# Reshaping a nanobody against HMCES

Our target was human abasic site processing protein HMCES.

Target sequence: CGRTSCHLPRDVLTRACAYQDRRGQQRLPEWRDPDKYCPSYNKSPQSNSPVLLSRLHFEKDADSSERIIAPMRWGLVPSWFKESDPSKLQFNTTNCRSDTVMEKRSFKVPLGKGRRCVVLADGFYEWQRCQGTNQRQPYFIYFPQIKTEKSGSIGAADSPENWEKVWDNWRLLTMAGIFDCWEPPEGGDVLYSYTIITVDSCKGLSDIHHRMPAILDGEEAVSKWLDFGEVSTQEALKLIHPTENITFHAVSSVVNNSRNNTPECLAPV

Starting nanobody, numbered sequentially along the chain: EVQLVESGGRLVRTGGSLRLSCAASGLTFSSYAMGWFRQAPGKEREVVAAISRSGGSTWHADFVKGRFTISRDNAKNTVYLQMNSLKPEDTAVYYCAASFGYHLYEDAYDYWGQGTQVTVSS

Predicted starting complex, target first:
């Protein structure tokens, strides 16, 4: 998983993240660093994307079921990294394989600090390798969406009214992530960065690609992954598995160039 | 200054019972998950039991399951380990430890007590 869409305006994204805390109270997540949120149909590694994390990471007396939403850099920079430029990291931290997460120090250490997050997206892109050529077919992959009489189709989102019919009630994809906090050696703000945990693809996606992000399907899974105060690392890792509750459609090659940030990136072809 | 002080370790006979206590000071106790670890001579330290911040979730190692019970009293800033049906192989120094997140790995624990000796005789 190396490309996502996360294009919703902040207010629409925030409403899509409504949740209940452990006492059953309806809440919206509180933003940190909202000015760093850069919505786009075409997000790539090293860009900022919003993640959910427990309020307990910021306030020692907080209810660990309360959620913060914050933009973080895609591509985990370990807290022990010594160079001044994160792009100098010699190994790929865009993804973290679930089968080796407890063997890799870059992921085990922050996981041991409870640094679990939920990575938010409209959906993600994968490229299917075509037999006999170097051509690859991109697909947009996302949660099945509930259809109502008021629902629109993705391909019809060319006006404000049609956009709202598709996206105002969109179910965001929720992926399991690990984050870390890096203090630049020359000073400055702490850098928050994340990796997306991956698993073997479900049968429904196996013809497209052999790996998929670990998807947290439903509020119980999301709550347990985030709540590092009440859900142990061992218990949280049981949430990491493939899901068949996923759908997809082919998209044009416009998405191939990461500078393209238009609705065409995710439109069905 | 954070201090974790274990007490209650002593010599007991096989099949006996013992309760360990760990009193915490210098931290907001209810913000921390707590764990009990043990180390026998010549062996690596191992997790025995852990408890979440609220006490709503507990975990026990298989080698003590059904015999040991971790609990906490946040009003008294104290975590306990009730040890029943003790065996000679339970002989070890027992440590309490505090971690901001709920974990089963000693690397995740920030604060440690000095330990209390438990000896189980035949």

Every structure and outcome here came from computational prediction rather than from experiment.

## CDR3 around position 105

We began with Y105T+A108S in the binder's CDR3. Y105 rested against target M102 and T233, while A108 only grazed target G112. The predicted outcome for engagement of the target was essentially no change, so the starting design remained the template, our best design so far.

T105 gave up the tyrosine's packing and just brushed target Q234, and S108 still grazed G112. Elsewhere, binder S57 gained a hydrogen bond to the backbone of target E230, which may have offset the loss.

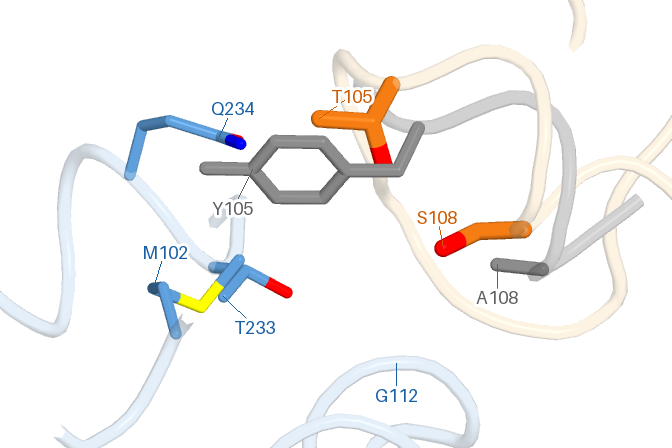
Y105T+A108S, with old side chains in gray, new ones in orange, and target M102, G112, T233 and Q234 in blue. Each close-up shows one of several predicted models, with close polar atoms joined by dashes; the discussion ignores those that don't recur across predictions.

The second round tried S99T+Y105T, pairing the same tyrosine replacement with one at S99, which had no stable target contact. With these in place, the binder was predicted to bind probably less well, and we kept the template.

T99 found no partner, while T105 and binder S57 behaved as before. The contacts did not explain the difference from the first round.

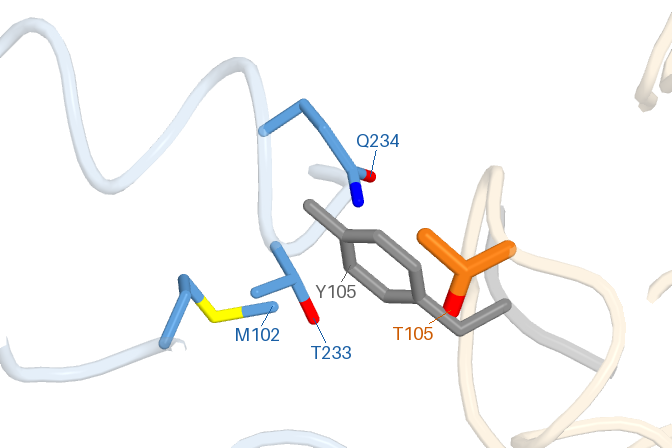
Y105T beside target M102, T233 and Q234.

Next came S57T+Y105T, which again replaced the ring lying on target M102 and T233, along with a CDR2 serine that skimmed target E230. These replacements greatly weakened predicted binding and were dropped.

The binder could not be placed reliably on the target. Since Y105T had cost far less in other company, suspicion fell on the branched threonine at 57, or on the combination.

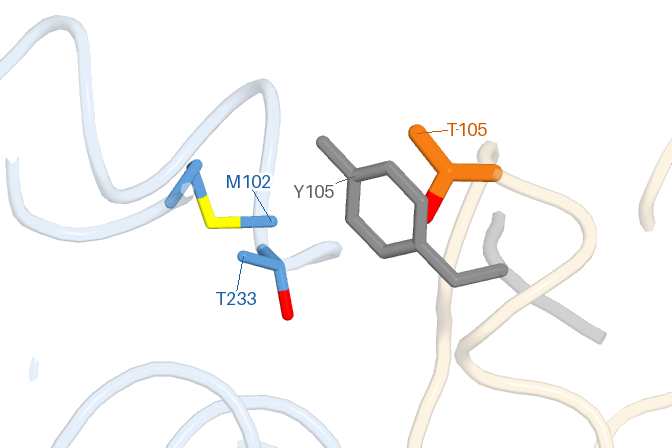
Y105T with target M102 and T233.

Round four made S30N+S99N+Y105E. Neither serine had a lasting target contact, and Y105 still lay against target M102 and T233. Once these replacements were made, the modelled interaction was greatly strengthened, and this design became the template.

E105 formed a salt bridge with target K108, and N30 brushed target D61. N99 hydrogen-bonded to the backbone of target G112, while binder H103 lost its own bond to that backbone. An acid facing a lysine and an amide reaching farther than serine were both plausible contributors, but this round could not separate them.

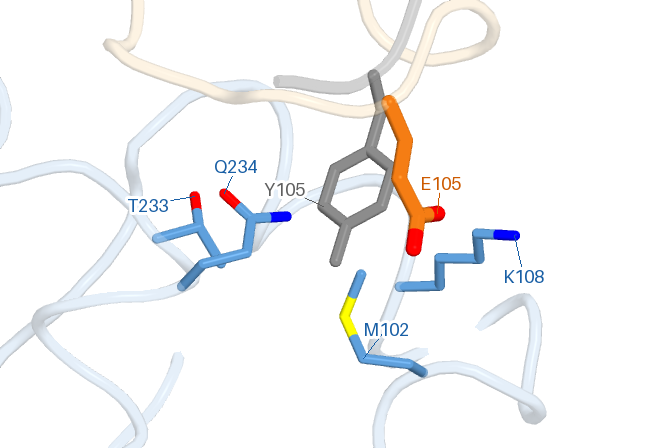
Y105E among target M102, K108, T233 and Q234.

## CDR3 facing target L56 and F228

We then came to F100Y+G101A. F100 sat against target L56 and F228, and G101 lay lightly against target G112, K113, G114 and F228. The binder with this pair was a stronger predicted hit than the template, and took its place.

Y100 kept the ring's packing and added a hydrogen bond to the L56 backbone, while A101 settled against K113 and F228. A hydroxyl finding a partner and a methyl filling spare room could each have helped.

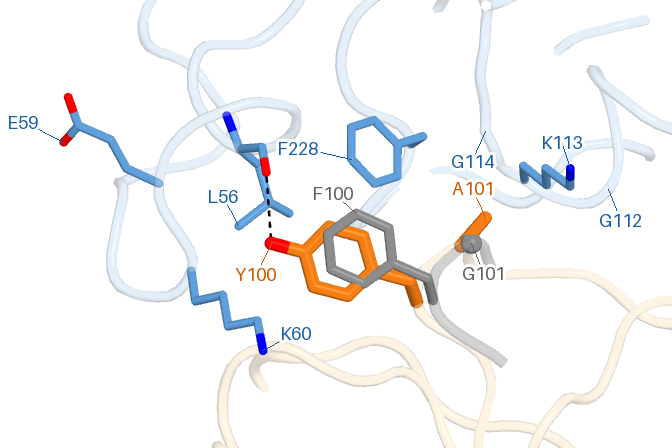
F100Y+G101A amid target L56, E59, K60, G112, K113, G114 and F228.

## CDR3 facing target K108, with CDR1

Round six made a single replacement, E105T, at the glutamate paired with target K108. Predicted affinity, with the template as reference, decreased slightly, so E105 stayed.

T105 made only glancing contact with target Q234, although binder L104 gained packing against target S232. The salt bridge therefore seemed useful, but only modestly so.

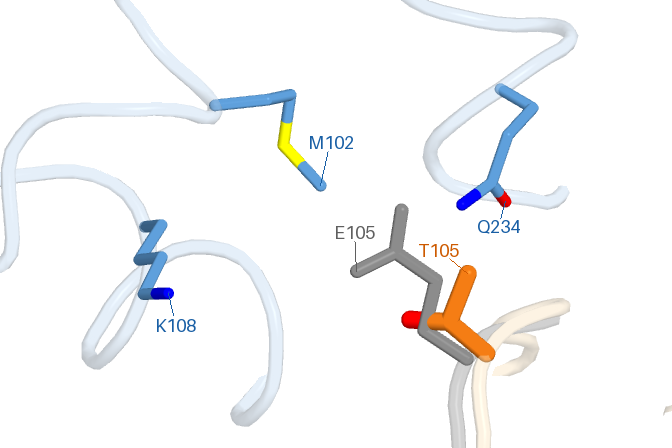
E105T beside target M102, K108 and Q234.

Y32F+E105D changed that same salt-bridging glutamate, together with a CDR1 tyrosine that had no stable target contact. The computed outcome for engagement was a slight loss, and the template stood.

F32 likewise made no contact. D105, one carbon shorter than glutamate, lost the bridge and merely grazed target M102 and Q234, while binder H103 lost its hydrogen bond to target T233. Keeping the charge apparently did not preserve the reach.

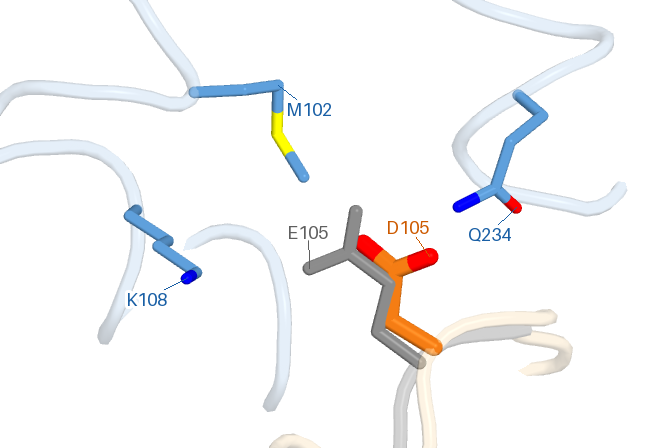
E105D beside target M102, K108 and Q234.

In N30G+E105D, the same shortening accompanied removal of the asparagine that brushed target D61. With these in place, the binder was expected to bind about as well as the template, which we retained.

G30 had no steady partner, and the links to target K108 and T233 broke just as in the previous round. Those losses seemed inexpensive, though the contacts did not reveal why the two rounds differed.

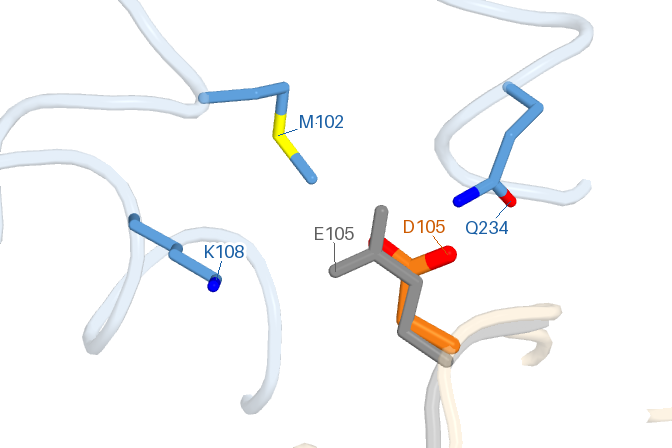
E105D with target M102, K108 and Q234.

Round nine tried E105D+E106A+D110E. Of these three binder acids, only E105 engaged the target steadily, through K108. The replacements slightly strengthened predicted binding, and all three entered the template.

D105 again only skimmed target M102 and Q234, and binder H103 again lost its bond to target T233. Neither A106 nor E110 held the target, so the contact changes left the gain unexplained. Target K108 did have a salt bridge with binder D107 in this design, which may have made the one from 105 dispensable.

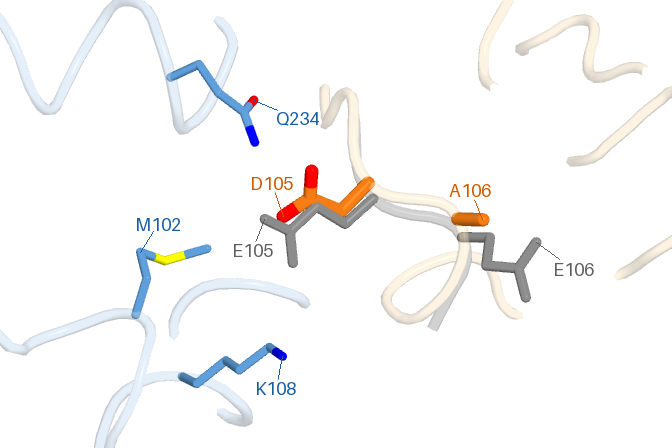
E105D+E106A with target M102, K108 and Q234.

## The target loops around E230 and K60

Next was S57H+Y102L. Binder S57 grazed target E230. Y102 lay across target E230, V231 and S232, with its backbone hydrogen-bonded to those of target F228 and T233. Once this pair was introduced, the predicted interaction was severely undermined, and the template was kept.

H57 hydrogen-bonded to both the backbone and side chain of E230. L102 retained the backbone bonds but no longer lay against E230. Binder Y100 lost its hold on target L56 and exchanged packing against target K60 for a hydrogen bond, while binder H103 gained a bond to target Q234. One reading was that new hydrogen bonds could not repay lost aromatic packing, although neither replacement was tested alone.

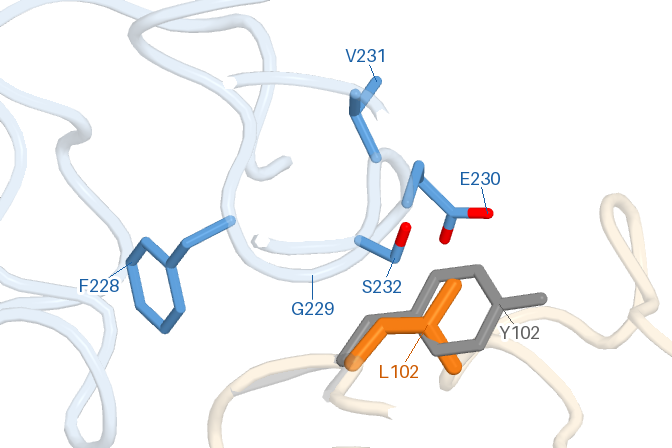
Y102L against target F228, G229, E230, V231 and S232.

S31E+Y102R replaced that same tyrosine along with S31, which rested on target K60 and hydrogen-bonded to its backbone. This binder was a far weaker predicted hit than the template, and was set aside.

No trustworthy pose emerged, so there were no new contacts to read. Perhaps arginine, like leucine, could not stand in for a flat ring. Glutamate might also have crowded the serine's site or been repelled by nearby target D61.

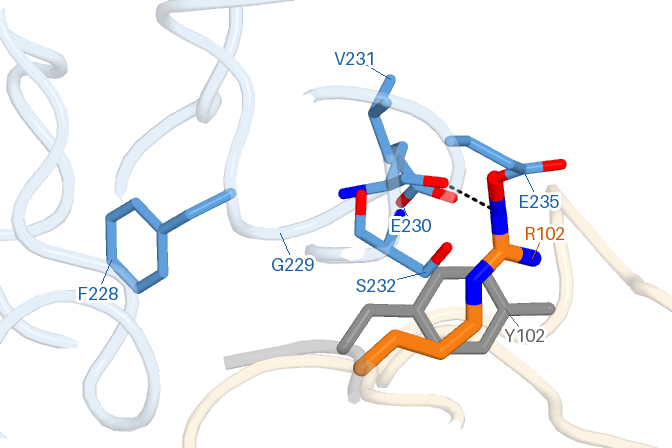
Y102R with target F228, G229, E230, V231, S232 and E235.

## The margins of CDR1 and CDR3

Round twelve made L27F+N30S in CDR1, where L27 had no stable target contact and N30 just reached target D61. Predicted affinity was roughly maintained, and the template did not change.

Neither F27 nor S30 engaged the target. Restoring the original serine at no apparent cost suggested that N30 had contributed little in round four.

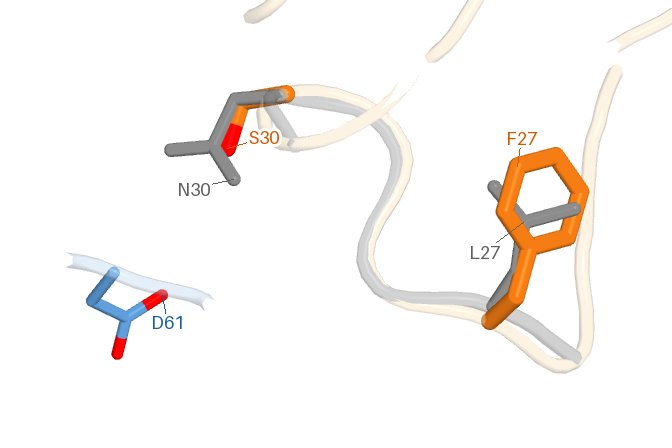
L27F+N30S with target D61.

A106S+E110D altered two CDR3 residues without lasting target contacts. The predicted outcome for engagement was a slight loss, so neither replacement was kept.

The new side chains also lacked partners on the target. Contacts offered no explanation, though an effect on the loop's shape was possible.

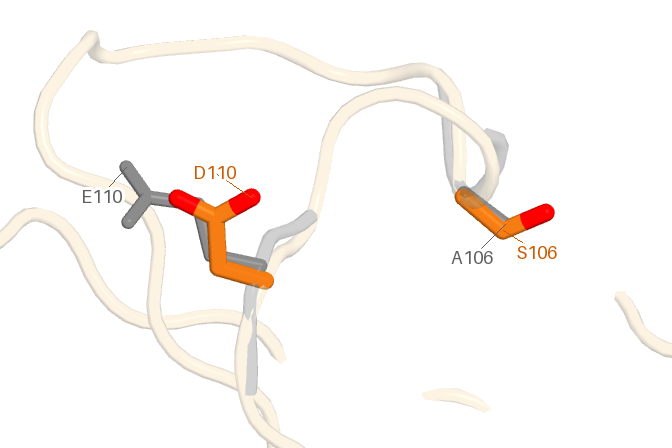
A106S+E110D, with no target residue near enough to draw.

A33G+A106E+E110D trimmed a CDR1 alanine and restored the original acids at 106 and 110. None of the outgoing residues touched the target consistently. With these replacements in place, the binder was predicted to bind worse, and the template stayed.

Again, no new contacts accounted for the result. Glycine might have loosened CDR1, or an extra charge might have unsettled an already acidic stretch of CDR3.

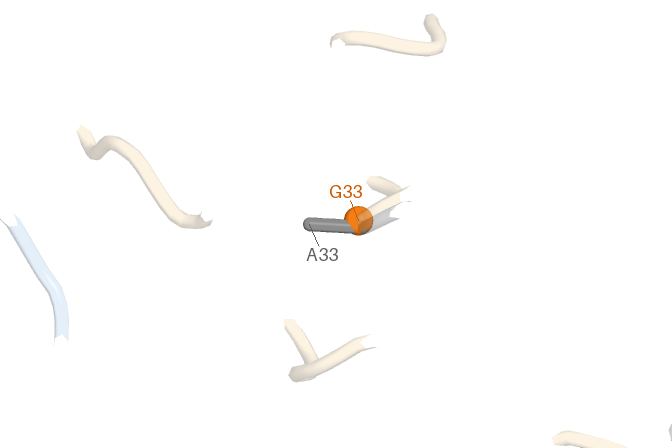
A33G, with no target residue close enough to appear.

## The whole interface

The best design overall was the template from round nine, carrying S30N+S99N+F100Y+G101A+Y105D+E106A+D110E. Its predicted binding was far better than the starting nanobody's, and its interface was modelled with confidence.

Final sequence: EVQLVESGGRLVRTGGSLRLSCAASGLTFNSYAMGWFRQAPGKEREVVAAISRSGGSTWHADFVKGRFTISRDNAKNTVYLQMNSLKPEDTAVYYCAANYAYHLDADAYEYWGQGTQVTVSS

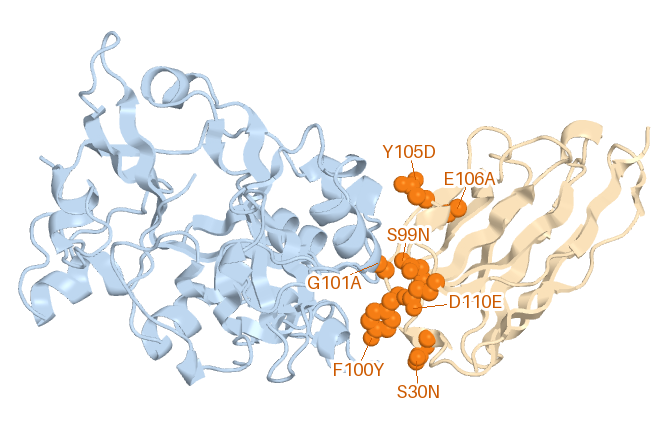
The final complex, with the target in pale blue, the binder in pale orange and side chains that differ from the start as orange spheres.

So what did this target want? The predictions favored a closely fitted CDR3. It offered an amide at 99 for the backbone of target G112, a tyrosine at 100 for target L56, K60 and F228, and a small alanine at 101 against target K113 and F228. Binder Y102 supplied a ring and backbone pairing along the target's F228 to T233 stretch, with H103 and L104 extending the contact to target G112, T233 and Q234.

Around that core, the favored design kept small polar side chains, with binder S31 at target K60 and binder S52 and S54 at target E230. Binder R53 spanned target L56, A62 and G229. An acid, binder D107, met target K108, while position 105 accepted several side chains. Alanine at 106 and glutamate at 110 were mildly preferred together, for reasons the contacts did not show.

The predictions argued against combinations that removed the ring at 102, enlarged S57 or put a long acid at 31. Each of those changes came with another replacement, so the warning applied to the pairs more firmly than to any single residue.